# Fitting a helical minibinder to a probable Fe(2+)-trafficking protein

How can a small protein hold a surface that is partly oily and partly polar? This site, on a probable Fe(2+)-trafficking protein from Pseudomonadota, mixes leucine, isoleucine, methionine and proline with amides and a charged arginine, spread over helices and loops. A binder has to cover the nonpolar groups while leaving the polar ones access to water or to suitable partners.

The target sequence: MARMVHCIKLNKEAEGLDFPPLPGDLGKKIWQNVSKEAWAGWLKHQTMLINENRLNMADPRARQYLIKQTEKYFFGDGADQAAGYVPPPAA

The starting binder, 81 residues long: NKGMSKEEQIAEILHEILNKINNQAFVTLLMIDEIKEKLDEMGGEELKELMEEFEKIFKKMYKELKELIYKFLRKVAELEQ

Predicted structure:
């Protein structure tokens, strides 16, 4: 029987993750509030961030960067308004 | 897929494998960090040293797998010329 959550990204009841996908408080918060579907969407975005920035997961600075991006994606207030953050256009 | 060469299809799959390796390494290394933190809090120094050795082996494996995938991708790109 699938565990259901009120998914903050989909704004509806949806199947939740079986366990926290990250350790610590952030992982618990995601597990409580984010569906499998929304998490899969984030993983695609995370992959893009890793590739665009050539992140090396052995580097703790790269892991901290991804943690911050994950927090902003799911739980950021106005600062996560990526609509307000626009990279400069290619010159 | 349609219109892609065999070499291009192989490269696409290798990139997918690399993406999975990177995503799993991220989570694994975060979990290792948390375990080490908890062992520090409880004074589990011998267990922490063991976890540090596990981490060292994991990082080496991660690096070597990525290097091999990149080598494979370079060789595939040479065939595409």
């Amino acid at each position: 029987m699938a565990r259901m959550v009120h998914c903050i990204k989909l704004n509806k009841e949806a199947e939740g993750l079986d366990f926290p996908p990250l350790p610590g408080d952030l992982g618990k918060k995601i597990w409580q509030n984010v569906s499998k579907e929304a998490w899969a969407g984030w993983l695609k975005h995370q992959t893009m961030l890793i590739n665009e920035n050539r992140l090396n997961m052995a580097d703790p600075r790269a892991r901290q960067y991804l943690i911050k991006q994950t927090e902003k994606y799911f739980f950021g207030d106005g600062a996560d308004q990526a609509a307000g953050y626009v990279p400069p256009p290619a010159a | 897929n349609k219109g892609m060469s065999k070499e291009e299809q192989i490269a696409e799959i290798l990139h997918e494998i690399l993406n999975k390796i990177n995503n799993q390494a991220f989570v694994t290394l975060l979990m290792i960090d948390e375990i080490k933190e908890k062992l520090d809090e409880m004074g589990g120094e011998e267990l922490k040293e063991l976890m540090e050795e596990f981490e060292k082996i994991f990082k080496k494996m991660y690096k070597e797998l990525k290097e091999l995938i990149y080598k494979f991708l370079r060789k595939v790109a040479e065939l595409e010329q």

The first binder helix lies along the site, and the second meets the target loop around Met57. All structures and binding outcomes here are computed rather than measured, so they may be mistaken. Each trial mutates the current lead, the best design so far, and is compared with it.

## Trial 1

What does Asn23Ile/Ala25Gly/Phe26Leu/Leu29Val do to the starting design? It ranks far worse and is set aside. In the starting binder, Asn23 hydrogen-bonds to target Gln46 and Thr47, Ala25 rests on Met57, Leu29 on Arg63, and Phe26 nestles among Leu22, Gln46, Met57, Arg63, Leu66 and Ile67. The variant has no reliable placement. Removing a polar group while shrinking three side chains plausibly undermines the first helix's fit.

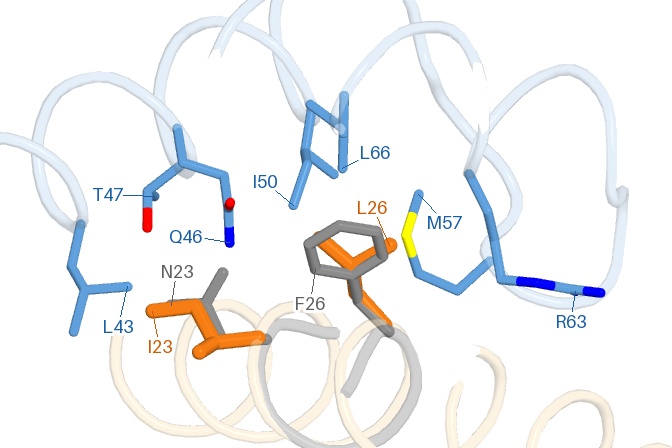
Phe26Leu and Asn23Ile, laid onto the earlier pose near target Gln46, Thr47, Met57 and Arg63, with old side chains gray, new ones orange and target residues blue. Here and below, any dashes link polar atoms that lie close in one sampled model; the text follows the consensus of the predictions, so the two can differ.

## Trial 2

How does Tyr70Arg fare? It ranks better and becomes the current lead. Neither residue at this second-helix position touches the target steadily, and elsewhere binder Glu34 loses its packing against target Pro23. The contacts do not explain the gain.

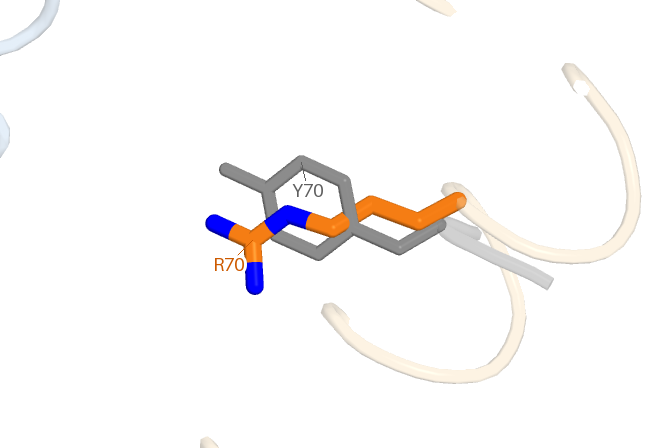
Tyr70Arg, with no target residue close enough to draw.

## Trial 3

Does His15Gln change anything? The ranking stays about the same, and the lead stands. On the first binder helix, histidine makes no lasting target contact, and glutamine only grazes target Asn51, apparently too lightly to matter.

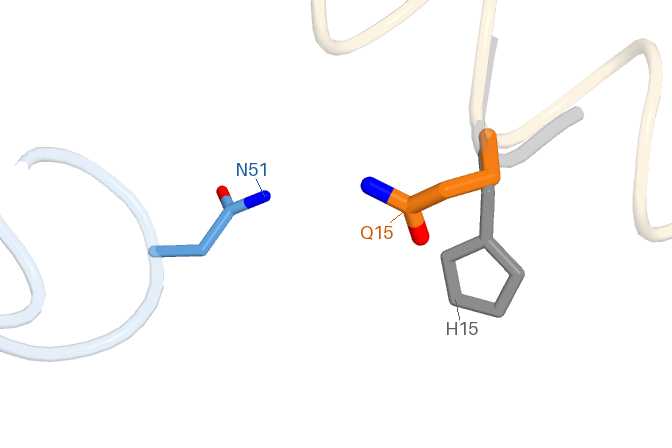
His15Gln beside target Asn51.

## Trial 4

What follows from Asn19Ser/Ala25Gln/Leu30Tyr/Tyr62Phe? Predicted binding is far weaker, so none is kept. Binder Ser19 still meets target Thr47 but lacks the hydrogen bond to Asn51. Binder Gln25 stays on target Met57, and Tyr30 keeps target Pro23 and Ile67 but loses Arg63.

Binder Phe62, without tyrosine's hydroxyl, loses both the hydrogen bond to target Met57's backbone and the packing against that residue. This is a plausible cause, though it is not isolated.

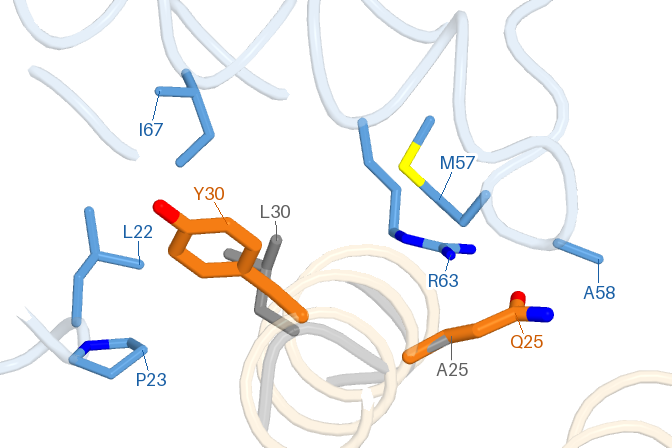
Leu30Tyr and Ala25Gln near target Pro23, Met57, Arg63 and Ile67.

## Trial 5

How does Asp33Tyr compare? It is a poorer predicted binder, and Asp33 stays. From the first binder helix, the aspartate forms a salt bridge with target Arg63, whereas neutral tyrosine finds no steady partner. The lost charge pairing is the likely cost.

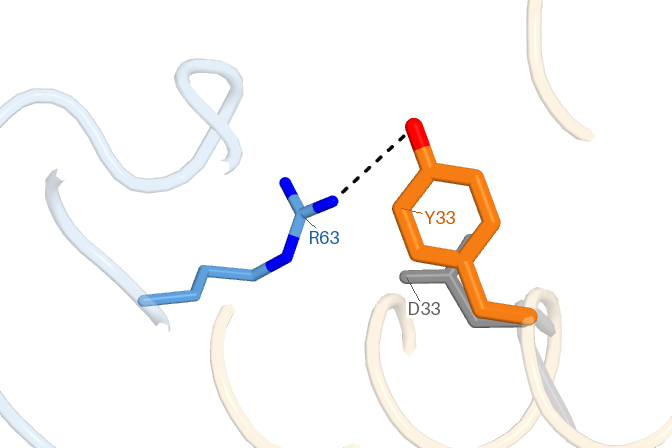
Asp33Tyr beside target Arg63.

## Trial 6

What about Phe26Leu alone? The variant ranks worse and is dropped. The binder's phenylalanine reaches target Leu22, Gln46, Met57, Arg63, Leu66 and Ile67, while leucine retains only Arg63. Binder Leu30 also loses touch with that arginine. With these neighbors, the smaller side chain seems to leave the largely nonpolar patch underfilled.

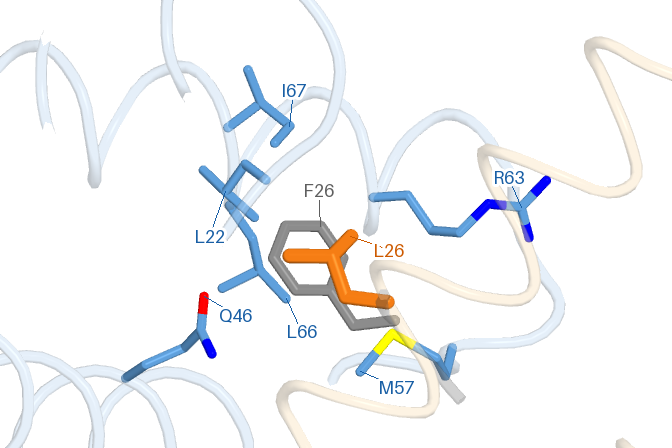
Phe26Leu among target Leu22, Gln46, Met57, Arg63, Leu66 and Ile67.

## Trial 7

Does Ile13Leu matter? Predicted binding is essentially unchanged, as is the lead. Neither isomer at this first-helix position has a regular target contact. Binder Glu34 gains a hydrogen bond to the backbone of target Gly24, without a clear benefit.

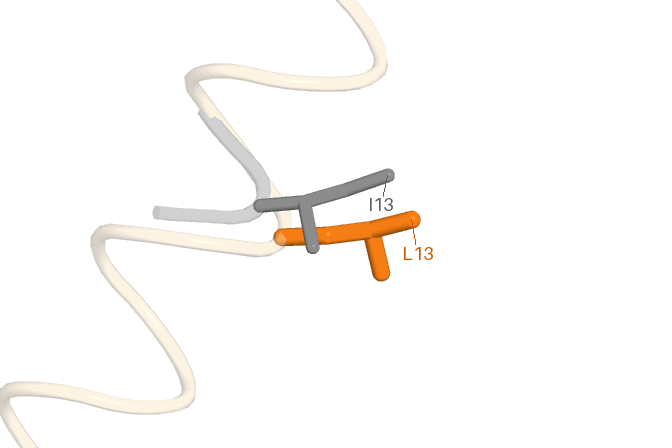
Ile13Leu, with no target residue near enough to show.

## Trial 8

Where does Ala25Leu/Val27Tyr/Tyr62Ala/Lys66Tyr rank? Far worse than the current lead, which stands. In the lead, binder Ala25 and Tyr62 both lie against target Met57, Val27 brushes target Pro21 and Leu22, and Lys66 brushes target Asn56. The model cannot place the variant with confidence. Added bulk may crowd the interface just as the tyrosine's backbone hydrogen bond is removed.

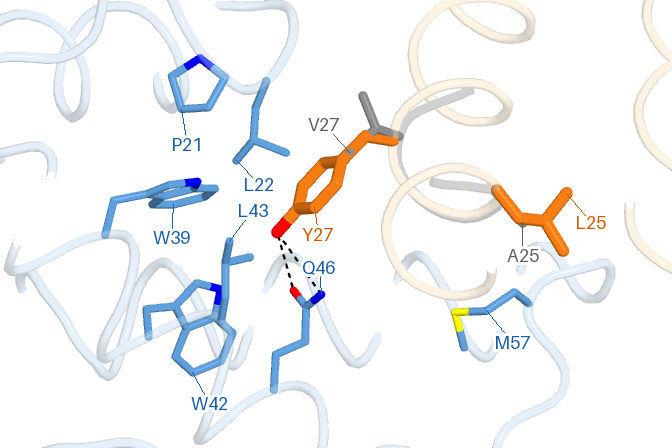
Val27Tyr and Ala25Leu near target Pro21, Leu22, Trp39, Trp42 and Met57.

## Trial 9

What is the effect of Phe26Tyr? It ranks about level with the lead and is not adopted. The binder's tyrosine keeps phenylalanine's contacts except target Ile67, while binder Ala25 slips off target Met57. The shared ring probably preserves most of the fit, and the hydroxyl brings no evident advantage.

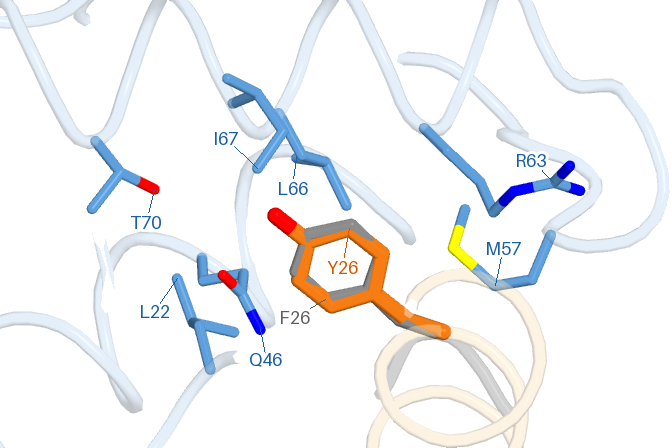
Phe26Tyr among target Leu22, Gln46, Met57, Arg63, Leu66 and Ile67.

## Trial 10

How does Asn22Gln/Leu29Ala/Leu30Tyr/Tyr62Trp perform? By the model it is far less likely to bind, and it is discarded. In the lead, binder Asn22 meets target Ile50, Leu29 covers Met57 and Arg63, Leu30 covers Pro23, Arg63 and Ile67, and Tyr62 bonds to Met57's backbone. No dependable pose emerges for the variant. Alanine may leave a gap and the larger rings may fit badly, but these effects cannot be separated.

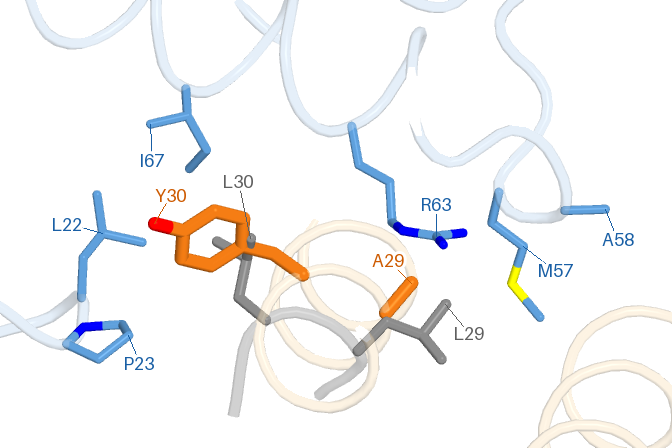
Leu30Tyr and Leu29Ala near target Pro23, Met57, Arg63 and Ile67.

## Trial 11

What comes of Asn23Gln/Phe26Leu/Lys63Asn/Val76Ala? It is a better predicted binder, and all four mutations pass into the current lead. At binder position 23, a hydrogen bond to target Gln46 gives way to the longer glutamine's packing against Leu43. On the second helix, binder Asn63 hydrogen-bonds to target Asn56, where lysine had no steady contact. Position 76 stays clear of the target.

Binder Leu26 touches target Met57, Arg63 and Leu66, less than phenylalanine covers but more than leucine manages in trial 6, and binder Leu30 again loses Arg63. Since Phe26Leu ranks worse alone, its companions presumably compensate, though none can be credited individually.

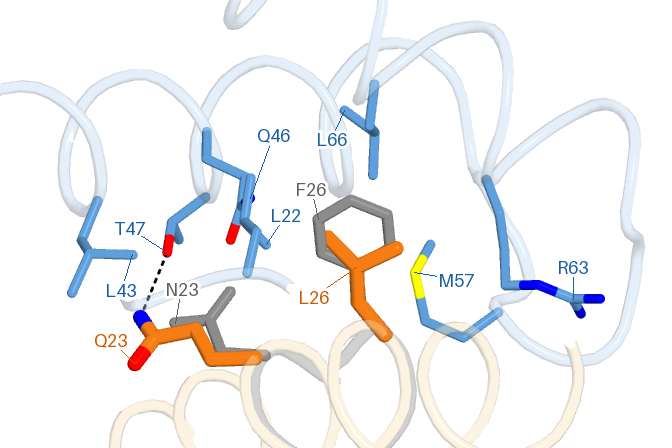
Phe26Leu and Asn23Gln near target Leu43, Gln46, Met57, Arg63 and Leu66.

## Trial 12

What does Asn19Leu/Ala25Pro/Glu55Asn/Lys66Arg bring? The variant is expected to be a much weaker binder and is left behind. In the lead, binder Asn19 and Ala25 sit against target Thr47 and Met57, while Glu55 skims Arg63 and Lys66 skims Leu55 and Asn56. The variant's placement is uncertain. Proline is a natural suspect, since it lacks the backbone NH that a helix uses for hydrogen bonding, but it is not tested alone.

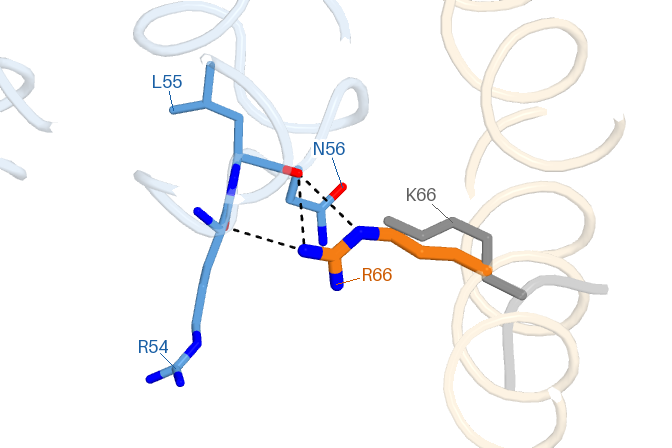
Lys66Arg beside target Arg54, Leu55 and Asn56.

## Trial 13

How does Lys59Ile turn out? Predicted binding is weaker, so lysine stays. This second-helix lysine rests on target Ala58, close to the like charge of Arg63. Isoleucine keeps the Ala58 contact and removes that charge, yet the pose shifts. Binder Leu18 and Asn19 form new contacts around target Thr47 and Leu43, while binder Ala25 leaves target Met57 and Leu26 leaves Leu66. The rearrangement seems to cost more than any relief from repulsion.

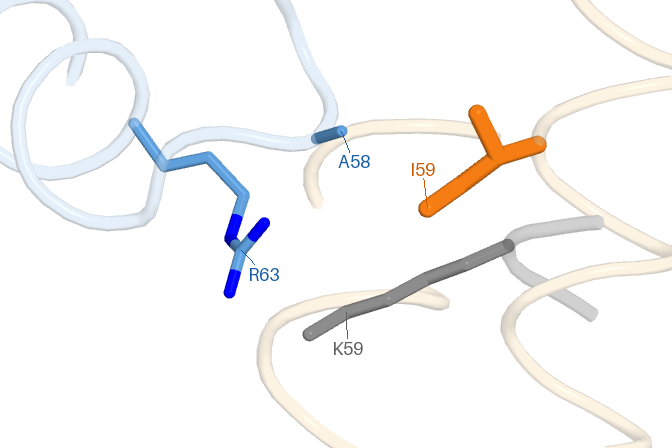
Lys59Ile near target Ala58 and Arg63.

## Trial 14

Does Glu64Arg make a difference? It ranks about the same, leaving the lead in place. Neither side chain at this second-helix position engages the target steadily, which may be why reversing the charge matters so little.

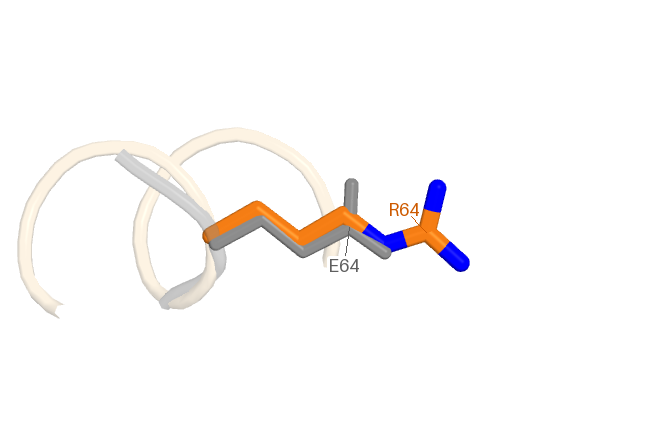
Glu64Arg, with no target residue within drawing range.

## Trial 15

What happens with Leu29Val/Leu30Ala/Glu34Trp/Lys59Ile? It is a far poorer predicted binder and goes no further. The lead's two leucines cover target Met57, Arg63, Pro23 and Ile67, its Glu34 lightly touches Pro23 and Gly24, and its Lys59 meets Ala58. The variant yields no trustworthy pose. Shortening both leucines probably strips away useful packing, and Lys59Ile is already unfavorable alone.

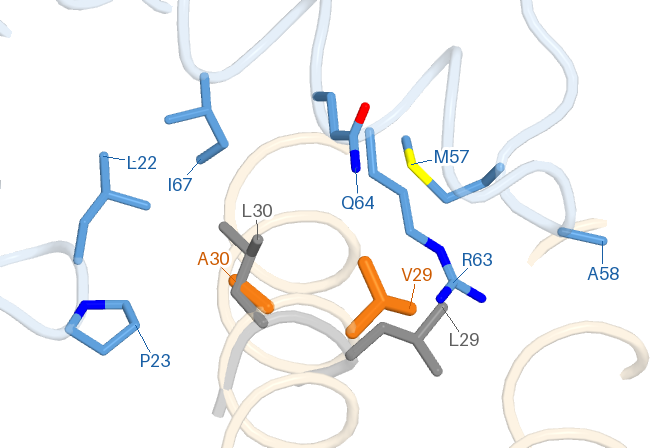
Leu30Ala and Leu29Val near target Pro23, Met57, Arg63 and Ile67.

## Trial 16

How is Gln23Tyr/Val27Tyr/Leu29Arg/Tyr62Glu judged? It ranks far worse, and the lead is retained. There, binder Gln23 lies on target Leu43, Val27 just reaches Pro21 and Leu22, Leu29 meets Met57 and Arg63, and Tyr62 holds Met57. The model finds no convincing arrangement for the variant. Possible reasons include crowding by the new rings, charges beside the nonpolar methionine, and a binder arginine facing the target's own.

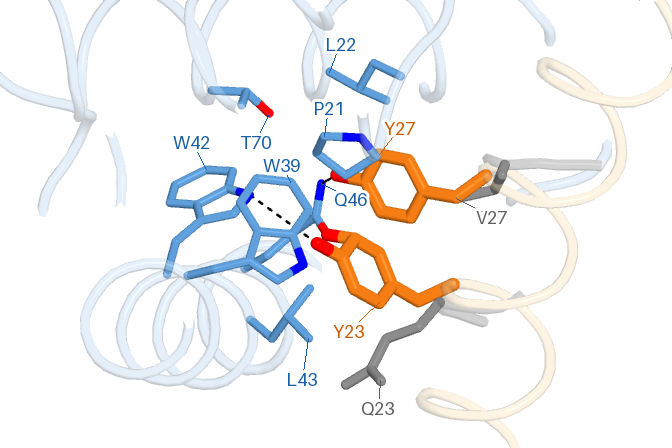
Val27Tyr and Gln23Tyr near target Pro21, Leu22, Trp42, Leu43 and Gln46.

## Trial 17

What does His15Gln do in the present background? Again the ranking hardly moves, and histidine is kept. As in trial 3, the binder's glutamine makes only a glancing contact with target Asn51, where histidine has no steady one.

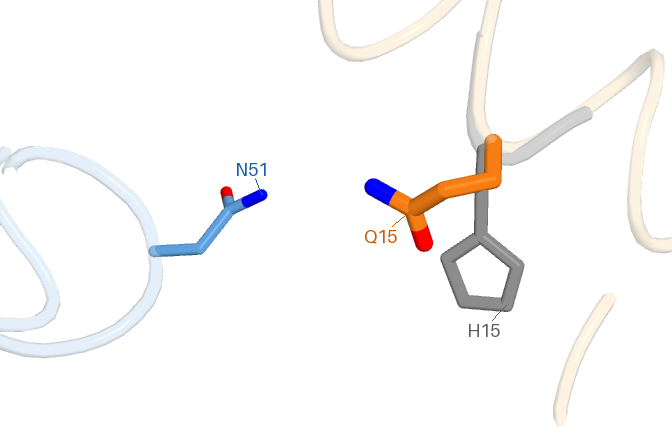
His15Gln next to target Asn51.

## Trial 18

What results from Glu34Leu? Predicted binding is far weaker, and glutamate stays. At this first-helix position, glutamate only brushes target Pro23 and Gly24, whereas leucine settles against Pro23. Elsewhere, binder Asn22 trades target Ile50 for Met57, Leu26 loses Leu66, and Leu29 loses Met57, although binder Gln23 gains a hydrogen bond to target Gln46. A nonpolar contact at the edge may draw the helix away from a better central fit.

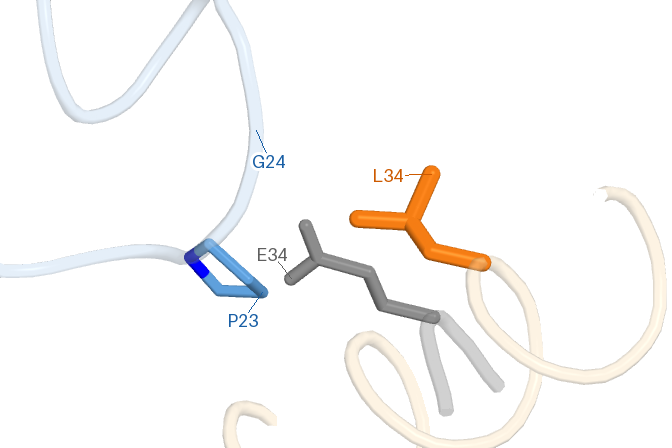
Leu34 in place of glutamate (Glu34Leu), beside target Pro23 and Gly24.

## Trial 19

And what of Glu34Asn? Predicted binding is about the same, and the lead is unchanged. The binder's asparagine, like glutamate, makes only faint contact with target Pro23. Set beside the leucine result, this suggests that a polar side chain suits the position and that negative charge is optional.

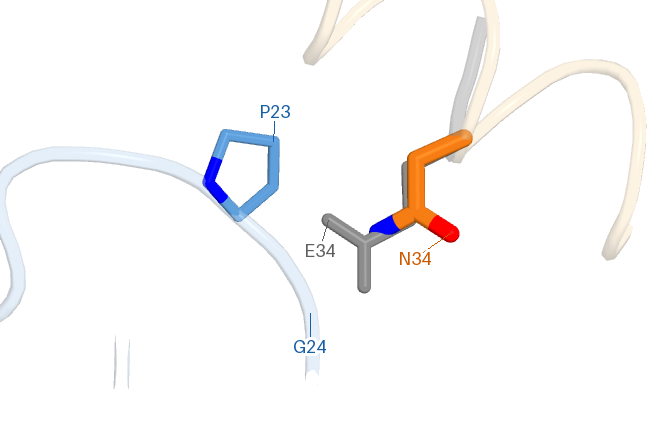
Glu34Asn beside target Pro23 and Gly24.

## What this target wants from a binder

The best design comes from trial 11. It carries Asn23Gln/Phe26Leu/Lys63Asn/Tyr70Arg/Val76Ala, ranks better than the start and has a confidently predicted interface.

Its sequence: NKGMSKEEQIAEILHEILNKINQQALVTLLMIDEIKEKLDEMGGEELKELMEEFEKIFKKMYNELKELIRKFLRKAAELEQ

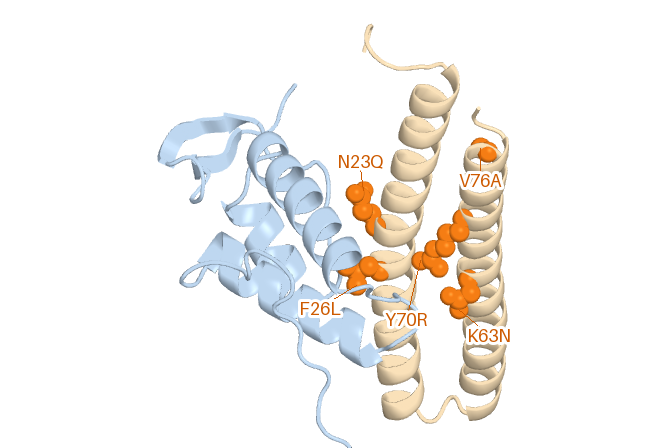
The final complex, with the target pale blue, the binder pale orange and side chains that differ from the start as orange spheres.

The predictions favor a nonpolar core on the first binder helix, with small Ala25 and leucines at 26, 29 and 30 covering target Met57, Arg63, Leu66, Ile67 and Pro23, and binder Met31 also on Pro23. At position 26, phenylalanine and tyrosine rank alike in the earlier background, while leucine is favored only together with the other trial 11 mutations.

Around this core, the predictions favor polar partners. Binder Asp33 supplies a negative charge for target Arg63, and the amides Asn19, Asn22 and Gln23 lie against target Thr47, Ile50 and Leu43. On the second helix, binder Tyr62 hydrogen-bonds to target Met57's backbone, Asn63 bonds to Asn56, and Lys59 rests on Ala58. Binder Arg70 is favored for reasons the contacts do not reveal.

The predictions argue against tyrosine at binder position 33, leucine at 34 and isoleucine at 59. Every variant that replaces binder Ala25, Leu29, Leu30 or Tyr62 also ranks far worse, so these are best preserved, with the caution that each is changed only alongside other mutations.